# Nanobody edits against a bacterial polyketide cyclase/dehydrase

Target, a bacterial polyketide cyclase/dehydrase: MTKVSVSASMPVRPDQAWATASDLSRFGEWLALHEGWRGDVPSEIKTGTVLTSVISVKGLRNRITWSVTSYDPPNGMTLSGEGKAGVKALLELKLRPDGDGAKGELDVEFTGPGMFGPISAAVGRTLKGDLHKSLEKLAQLVD

Starting nanobody (both chains are numbered sequentially): QVQLVESGGGLVQPGRSLRLSCAASGYTGPIWLMAWYRQAPGKQRELVASILTEGITDYADSVKGRFTISRDNGKNTVYLQMNSLKPEDTAVYYCNVQFQGYWGQGTQVTVSS

This is the structural model for those sequences.
């Protein structure tokens, strides 16, 4: 299992940050693991929405079919996914008020056959770096 | 367009060794992870060993201490040294890159008296 959590300050309040962070068409501008969507991308998100994307961590690519399991604007959303070769994924974005701005959290988890200790740890370190950069880009986009 | 060609399998007696190799071609970017899988008759394909560019490795418990994975980064080639072979190691062996859904024809390993 690979599980990573990162956080960063956002220069705007949660509702303003949410407008960008929840825009599926803009994931490619900031979310490093997001390579692209496949198939139709709906204009609205709600619990039960199904999406397909390709994700990549240092060239380890997988096509994930996501289900939105929680959708709570402007506070957060959770996507639960299944990919090829028994990979399961969880992605959670949270925003909370923090002074005049917000605190963003991004939690990502991967599980599946073949995620052994040293390999899983190396993937986790790479993913953590990628997610930290992703939140920095999001903070810039919302500013 | 990506091709995976496994070789080095054969029929051997228990306790003997084999060395498998696999060349990956048609891959234009760097390959961070390379792996060996096997599929025995009536069983699902299982991961045997994996290796990163940096030389970090993992093994299935059933092969630890007997099998060694290695790679030549310049040739995009992965190897599996299989020592102390057992009848339970009988399977078709497949290489894989980046955990993709690409598979070659594999190479048969049969361990039998």
């Amino acid at each position: 299992m690979t599980k990573v959590s990162v956080s960063a300050s956002m220069p705007v309040r949660p509702d303003q940050a949410w407008a960008t962070a929840s825009d599926l068409s803009r994931f490619g501008e900031w979310l490093a693991l997001h390579e692209g969507w496949r198939g139709d991308v709906p204009s609205e998100i709600k619990t039960g929405t199904v999406l397909t994307s390709v994700i990549s961590v240092k060239g380890l690519r997988n096509r994930i079919t996501w289900s939105v399991t929680s959708y709570d604007p402007p506070n957060g959303m959770t996507l639960s996914g299944e990919g090829k070769a028994g990979v399961k994924a969880l992605l959670e974005l949270k925003l909370r008020p923090d002074g005049d701005g917000a605190k963003g959290e991004l939690d990502v988890e991967f599980t599946g056959p073949g995620m052994f200790g040293p390999i899983s740890a190396a993937v986790g370190r790479t993913l953590k770096g990628d997610l930290h950069k992703s939140l920095e880009k999001l903070a810039q986009l919302v500013d | 367009q990506v091709q995976l060609v496994e070789s080095g399998g054969g029929l051997v007696q228990p306790g003997r060794s084999l060395r498998l190799s696999c060349a990956a071609s048609g891959y234009t970017g760097p390959i961070w992870l390379m792996a060996w899988y096997r599929q025995a008759p009536g069983k699902q394909r299982e991961l045997v060993a994996s290796i990163l560019t940096e030389g970090i490795t993992d093994y299935a418990d059933s092969v630890k201490g007997r099998f060694t994975i290695s790679r030549d980064n310049g040739k995009n080639t992965v190897y599996l040294q299989m020592n102390s072979l057992k009848p339970e190691d009988t399977a078709v062996y497949y290489c894989n890159v980046q955990f993709q859904g690409y598979w070659g024809q594999g190479t048969q390993v049969t361990v039998s008296s």

All structures here were predicted, and every verdict on binding rests on their computed interface scores, not on measurement.

## Step 1: Glu58 and Asn98

Glutamate in place of the nanobody's Asp58 (CDR2) and asparagine in place of Gln98 (CDR3) gave a design far inferior by the score. No reliable pose emerged. Asp58 had lain against the target's Phe116, Pro118 and Ile119, while Gln98 had hydrogen-bonded to the backbone of target Lys58 and Gly59, which a shorter amide might not reach. The starting design remained the template, the best so far.

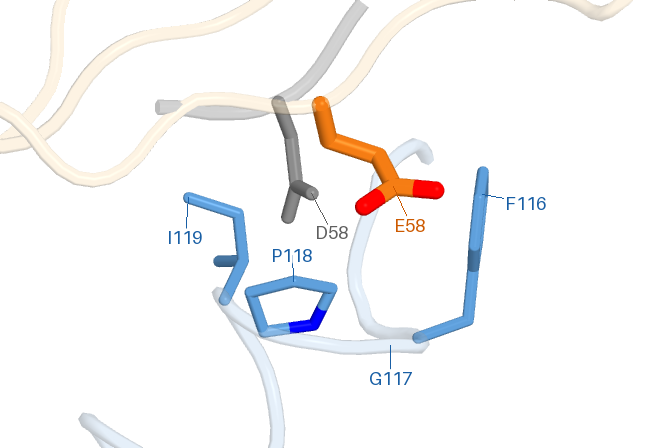
Glutamate in place of Asp58 near target Phe116, Pro118 and Ile119, with the old side chain gray, the new one orange and target residues blue. Dashes in these pictures mark polar contacts in a single prediction; the text goes by what most predictions agree on, which may be fewer bonds.

## Step 2: Asp50, Arg57 and Asn100

With aspartate in place of Ser50, arginine in place of Thr57 and asparagine in place of Gln100, the design was far inferior. The original residues had only grazed the target, so their contacts did not explain why the pose became uncertain. A charge at position 50, beside the target's nonpolar Ile119, may have been costly.

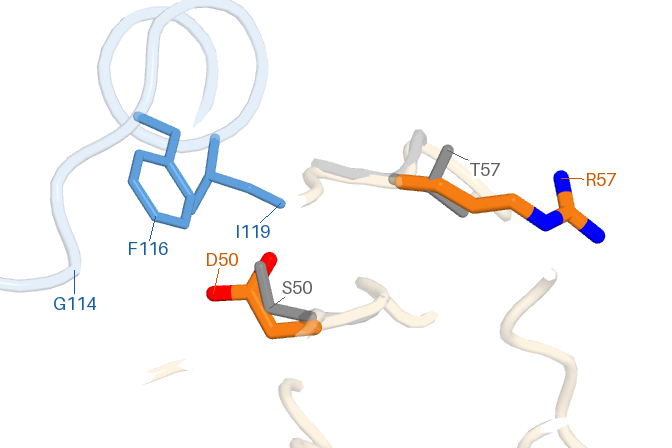
Aspartate in place of Ser50 and arginine in place of Thr57, overlaid on the earlier pose near target Gly114, Phe116 and Ile119.

## Step 3: Tyr32, Gly56 and Trp99

Tyrosine in place of Trp32 (CDR1), glycine in place of Ile56 (CDR2) and tryptophan in place of Phe99 (CDR3) scored as far inferior. The complex could not be modelled with confidence. Trp32 had covered the target's Lys58, Leu60, Ala122 and Val123, and Ile56 had rested on its Pro118. Shrinking both removed nonpolar surface, although no single edit could be blamed.

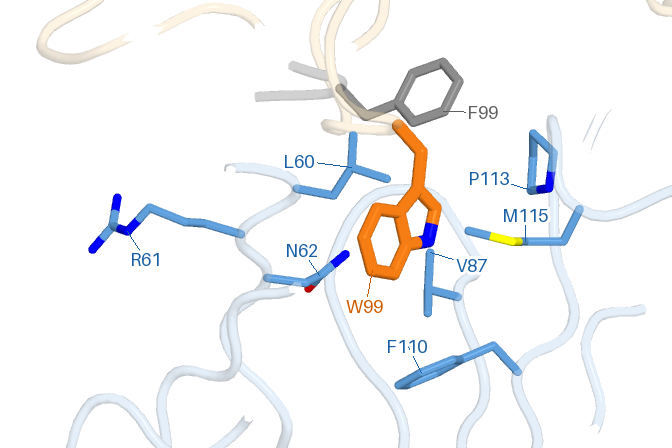
Tryptophan in place of Phe99, with target Leu60, Val87, Pro113 and Met115.

## Step 4: Met52 and Ile59

The score was far inferior for methionine in place of Leu52 and isoleucine in place of Tyr59, both in CDR2. Leu52 had sat against the target's helical Ile119, and Tyr59 had brushed its Phe116. With no dependable pose, the contacts left the decline unexplained.

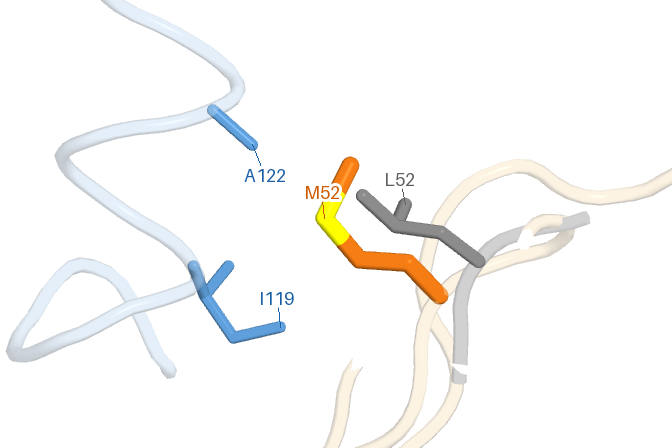
Methionine in place of Leu52 beside target Ile119 and Ala122.

## Step 5: Val52, Tyr58 and Ile99

Valine in place of Leu52, tyrosine in place of Asp58 and isoleucine in place of Phe99 proved inferior. Val52 still met the target's Ile119 and Ile99 settled against its Met115, but Tyr58 kept only Phe116 of the aspartate's three partners. The ring may have fitted poorly where the target's loop entered the helix. The template was unchanged.

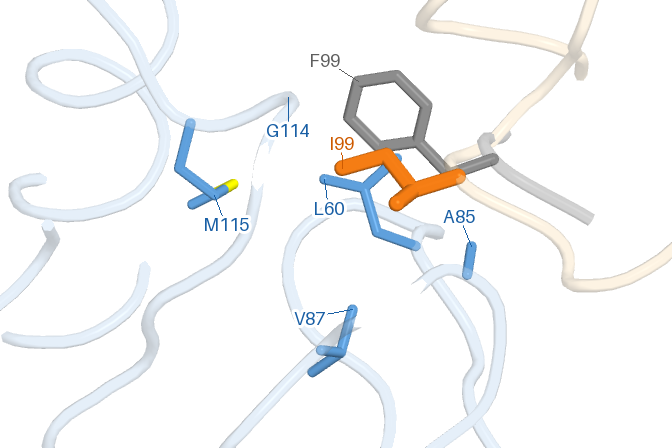
Isoleucine in place of Phe99 near target Leu60, Val87 and Met115.

## Step 6: Asn58 and Asp101

Asparagine in place of Asp58, together with aspartate in place of Gly101 (CDR3), was superior by the score. Asn58 hydrogen-bonded to the backbone of the target's Gly114 and Phe116 and stayed against Phe116 and Ile119. Unlike a carboxylate, an amide can donate hydrogen bonds to backbone carbonyls, which plausibly suited this loop. Asp101 reached the target's Lys84, where glycine had made no lasting contact. Both edits entered the template.

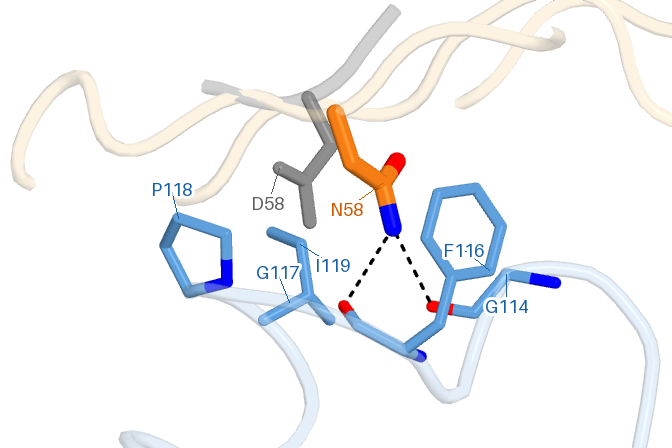
Asparagine in place of Asp58 beside target Gly114, Phe116 and Ile119.

## Step 7: Phe59 and Arg99

Phenylalanine in place of Tyr59 and arginine in place of Phe99 left the design far inferior. Its placement on the target was unreliable. Tyr59 had been peripheral, but Phe99 had nestled among the target's Leu60, Pro113 and Met115, nonpolar surroundings that probably disfavored a charge.

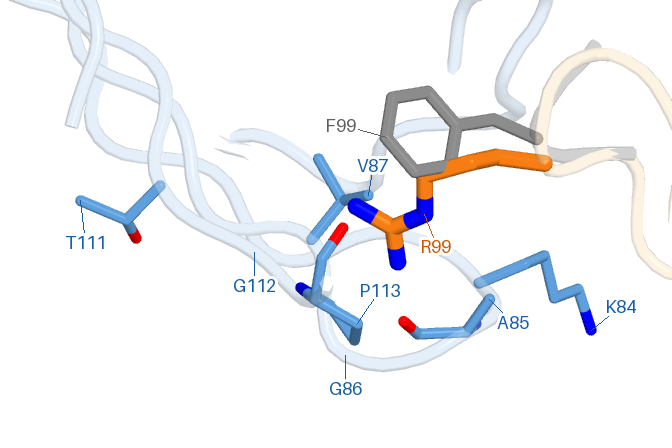
Arginine in place of Phe99, overlaid on the earlier pose near target Lys84, Val87 and Pro113.

## Step 8: Thr56 and Asp58

A design with threonine in place of Ile56 and aspartate in place of Asn58 was inferior to the template. Thr56 preserved the contact with the target's Pro118. Asp58 also touched Pro118 but lacked both of the asparagine's backbone hydrogen bonds, a likely contributor to the decline. The template kept Ile56 and Asn58.

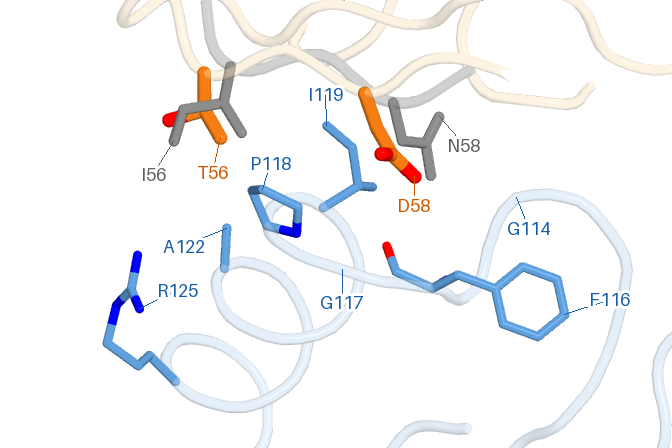
Aspartate in place of Asn58 and threonine in place of Ile56, with target Gly114, Phe116, Pro118 and Ile119.

## Step 9: Asn52 and Asn98

Asparagine in place of both Leu52 and Gln98 was far inferior by the score. No trustworthy pose was found. The first edit made a partner of the target's Ile119 polar, and the second shortened a side chain bonded to the backbone of target Lys58 and Gly59. Either could have been responsible.

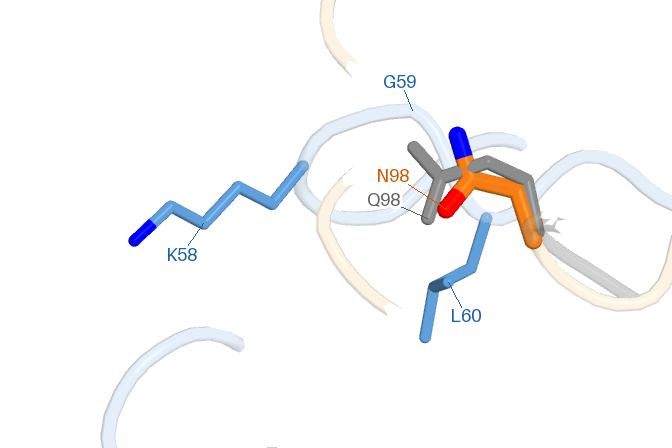
Asparagine in place of Gln98, overlaid on the earlier pose near target Lys58, Gly59 and Leu60.

## Step 10: Tyr32 and Trp99

Tyrosine in place of Trp32 and tryptophan in place of Phe99 scored about level with the template. Trp99 gave up the target's Leu60 but spread to Val87, Phe110 and Gly112 and hydrogen-bonded to the Pro113 backbone, as phenylalanine's ring could not. Tyr32 held target Lys58 and Leu60 but lost Ala122 and Val123. Gains and losses may have cancelled, and neither edit was kept.

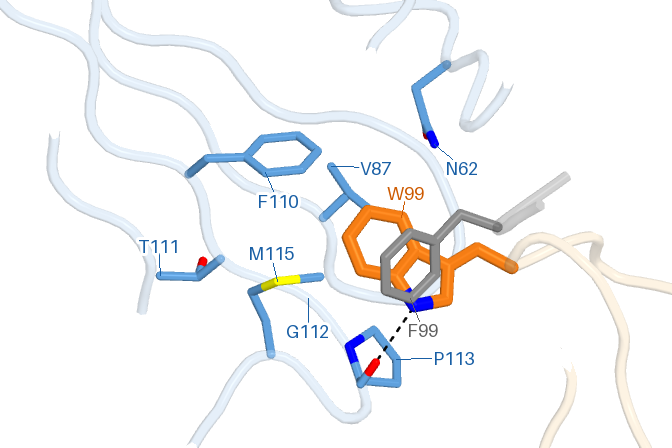
Tryptophan in place of Phe99 among target Val87, Phe110, Pro113 and Met115.

## Step 11: Tyr50 and Asp52

Tyrosine in place of Ser50 and aspartate in place of Leu52 yielded a far inferior design. Both original residues had pressed against the target's Ile119. Added bulk and charge there may have disrupted the fit, though no convincing pose was available to show it.

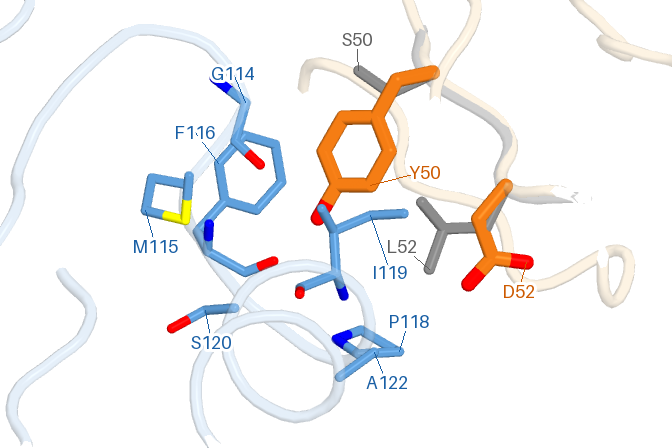
Tyrosine in place of Ser50 and aspartate in place of Leu52, overlaid on the earlier pose near target Phe116, Pro118 and Ile119.

## Step 12: Glu32 and Trp99

With glutamate in place of Trp32 and tryptophan in place of Phe99, the score was superior. Glu32 stayed against the target's Lys58 and Leu60 and formed a salt bridge with the lysine. Trp99 lay among target Leu60, Ala85, Val87, Phe110, Pro113 and Met115, again bonding to the Pro113 backbone. This design differed from that of step 10 only at position 32, so glutamate outperformed tyrosine there, probably through charge pairing. Both edits were carried forward.

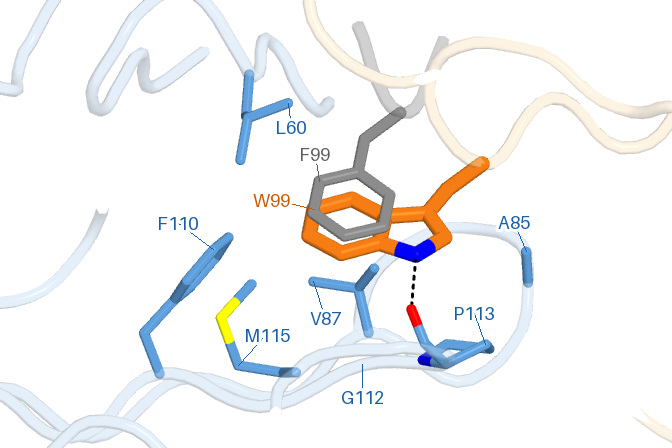
Tryptophan in place of Phe99 among target Leu60, Ala85, Val87, Pro113 and Met115.

## Step 13: Tyr33, Gly50 and Asp98

Tyrosine in place of Leu33 (CDR1), glycine in place of Ser50 and aspartate in place of Gln98 were together superior by the score. Tyr33 met the target's Ile119 where leucine had met Leu60, and Gly50 may have left room for the ring. Asp98 lay against target Leu60, without glutamine's bond to the Gly59 backbone, while its neighbors Trp99 and Gln100 gained hydrogen bonds to target Asn62 and Arg61. Credit could not be divided, and all three edits joined the template.

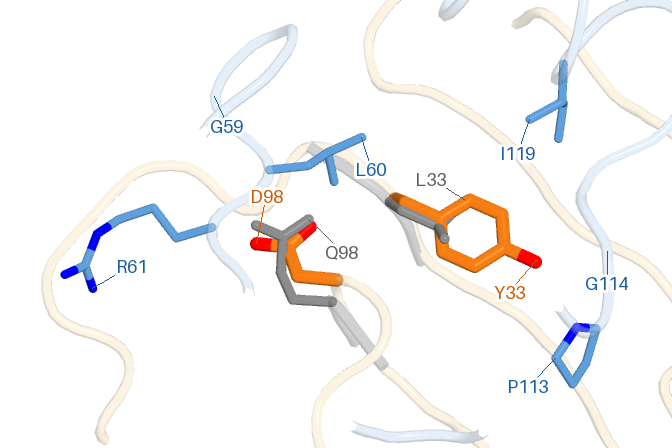
Tyrosine in place of Leu33 and aspartate in place of Gln98, with target Gly59, Leu60, Arg61 and Ile119.

## Step 14: Pro33 and Asp58

Proline in place of Tyr33 and aspartate in place of Asn58 came out far inferior. Pro33 touched the target's Leu60 instead of Ile119. Asp58 traded the bonds to target Gly114 and Phe116 for one to the Gly117 backbone, and Glu32 lost its salt bridge. The decline agreed with step 8, though proline's rigid backbone could also have distorted CDR1.

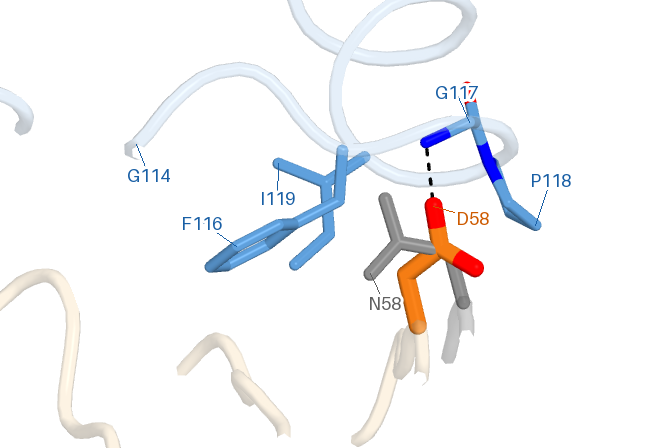
Aspartate in place of Asn58 near target Phe116, Gly117 and Pro118.

## Step 15: Leu56 and Leu59

Leucine in place of both Ile56 and Tyr59 made little difference to the score. Leu56 retained the target's Pro118 but not Ile119, and Leu59, like tyrosine, only skimmed its Phe116. Both positions apparently tolerated this nonpolar exchange, and the template stood.

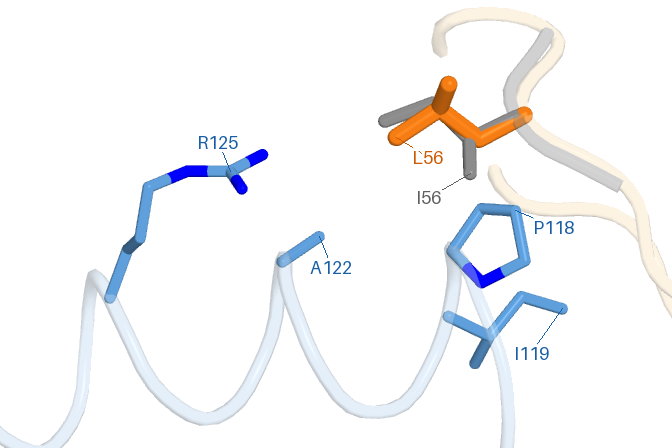
Leucine in place of Ile56 near target Pro118, Ile119 and Ala122.

## Step 16: Gly32, Phe33 and Val51

Glycine in place of Glu32, phenylalanine in place of Tyr33 and valine in place of Ile51 (CDR2) were inferior by the score. Phe33 still lay against the target's Ile119, and position 51 remained marginal. Gly32 gave up the salt bridge to target Lys58, the likeliest cost, although several CDR3 contacts also disappeared. None of these edits was kept.

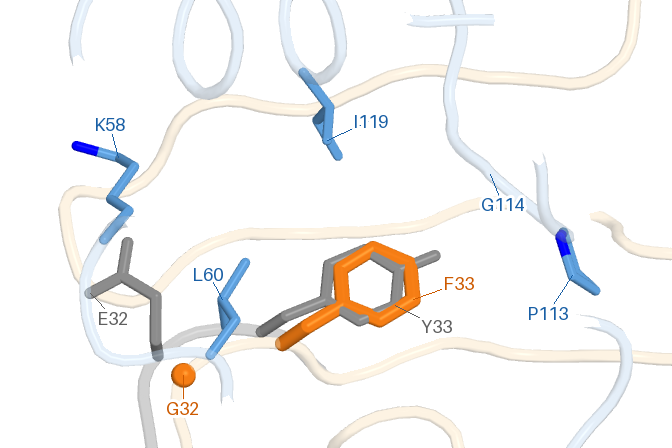
Phenylalanine in place of Tyr33 and glycine in place of Glu32, with target Lys58, Leu60 and Ile119.

## The final template and what the predictions favor

The best design came from step 13, was far superior to the start by the score, and had a confidently predicted interface. It carried the edits Glu32, Tyr33, Gly50, Asn58, Asp98, Trp99 and Asp101.

Final nanobody: QVQLVESGGGLVQPGRSLRLSCAASGYTGPIEYMAWYRQAPGKQRELVAGILTEGITNYADSVKGRFTISRDNGKNTVYLQMNSLKPEDTAVYYCNVDWQDYWGQGTQVTVSS

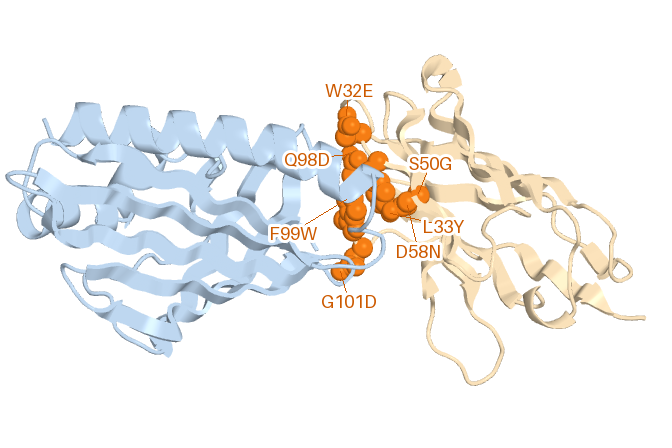
The final complex, with the target pale blue, the nanobody pale orange and the side chains that differed from the start as orange spheres.

The predictions favored acidic side chains at nanobody positions 32 and 54, paired with the target's Lys58, and an amide at nanobody position 58, bonded to the Gly114 and Phe116 backbone. They favored tryptophan at 99, within the nonpolar patch of target Leu60, Ala85, Val87 and Met115, with Asp101 beside target Lys84. Tyr33, Leu52 and Ile56 supplied nonpolar cover for the target's helix at Pro118 and Ile119, next to a small residue at 50. Framework Tyr37 and Leu47 rested on the target's loop from Pro113 to Phe116.

Changes to avoid, with the caution that each was tried only alongside other edits, were charge or bulk at 50, replacement of Leu52, acids or tyrosine at 58, asparagine at 98, arginine at 99, proline at 33 and glycine at 32 or 56.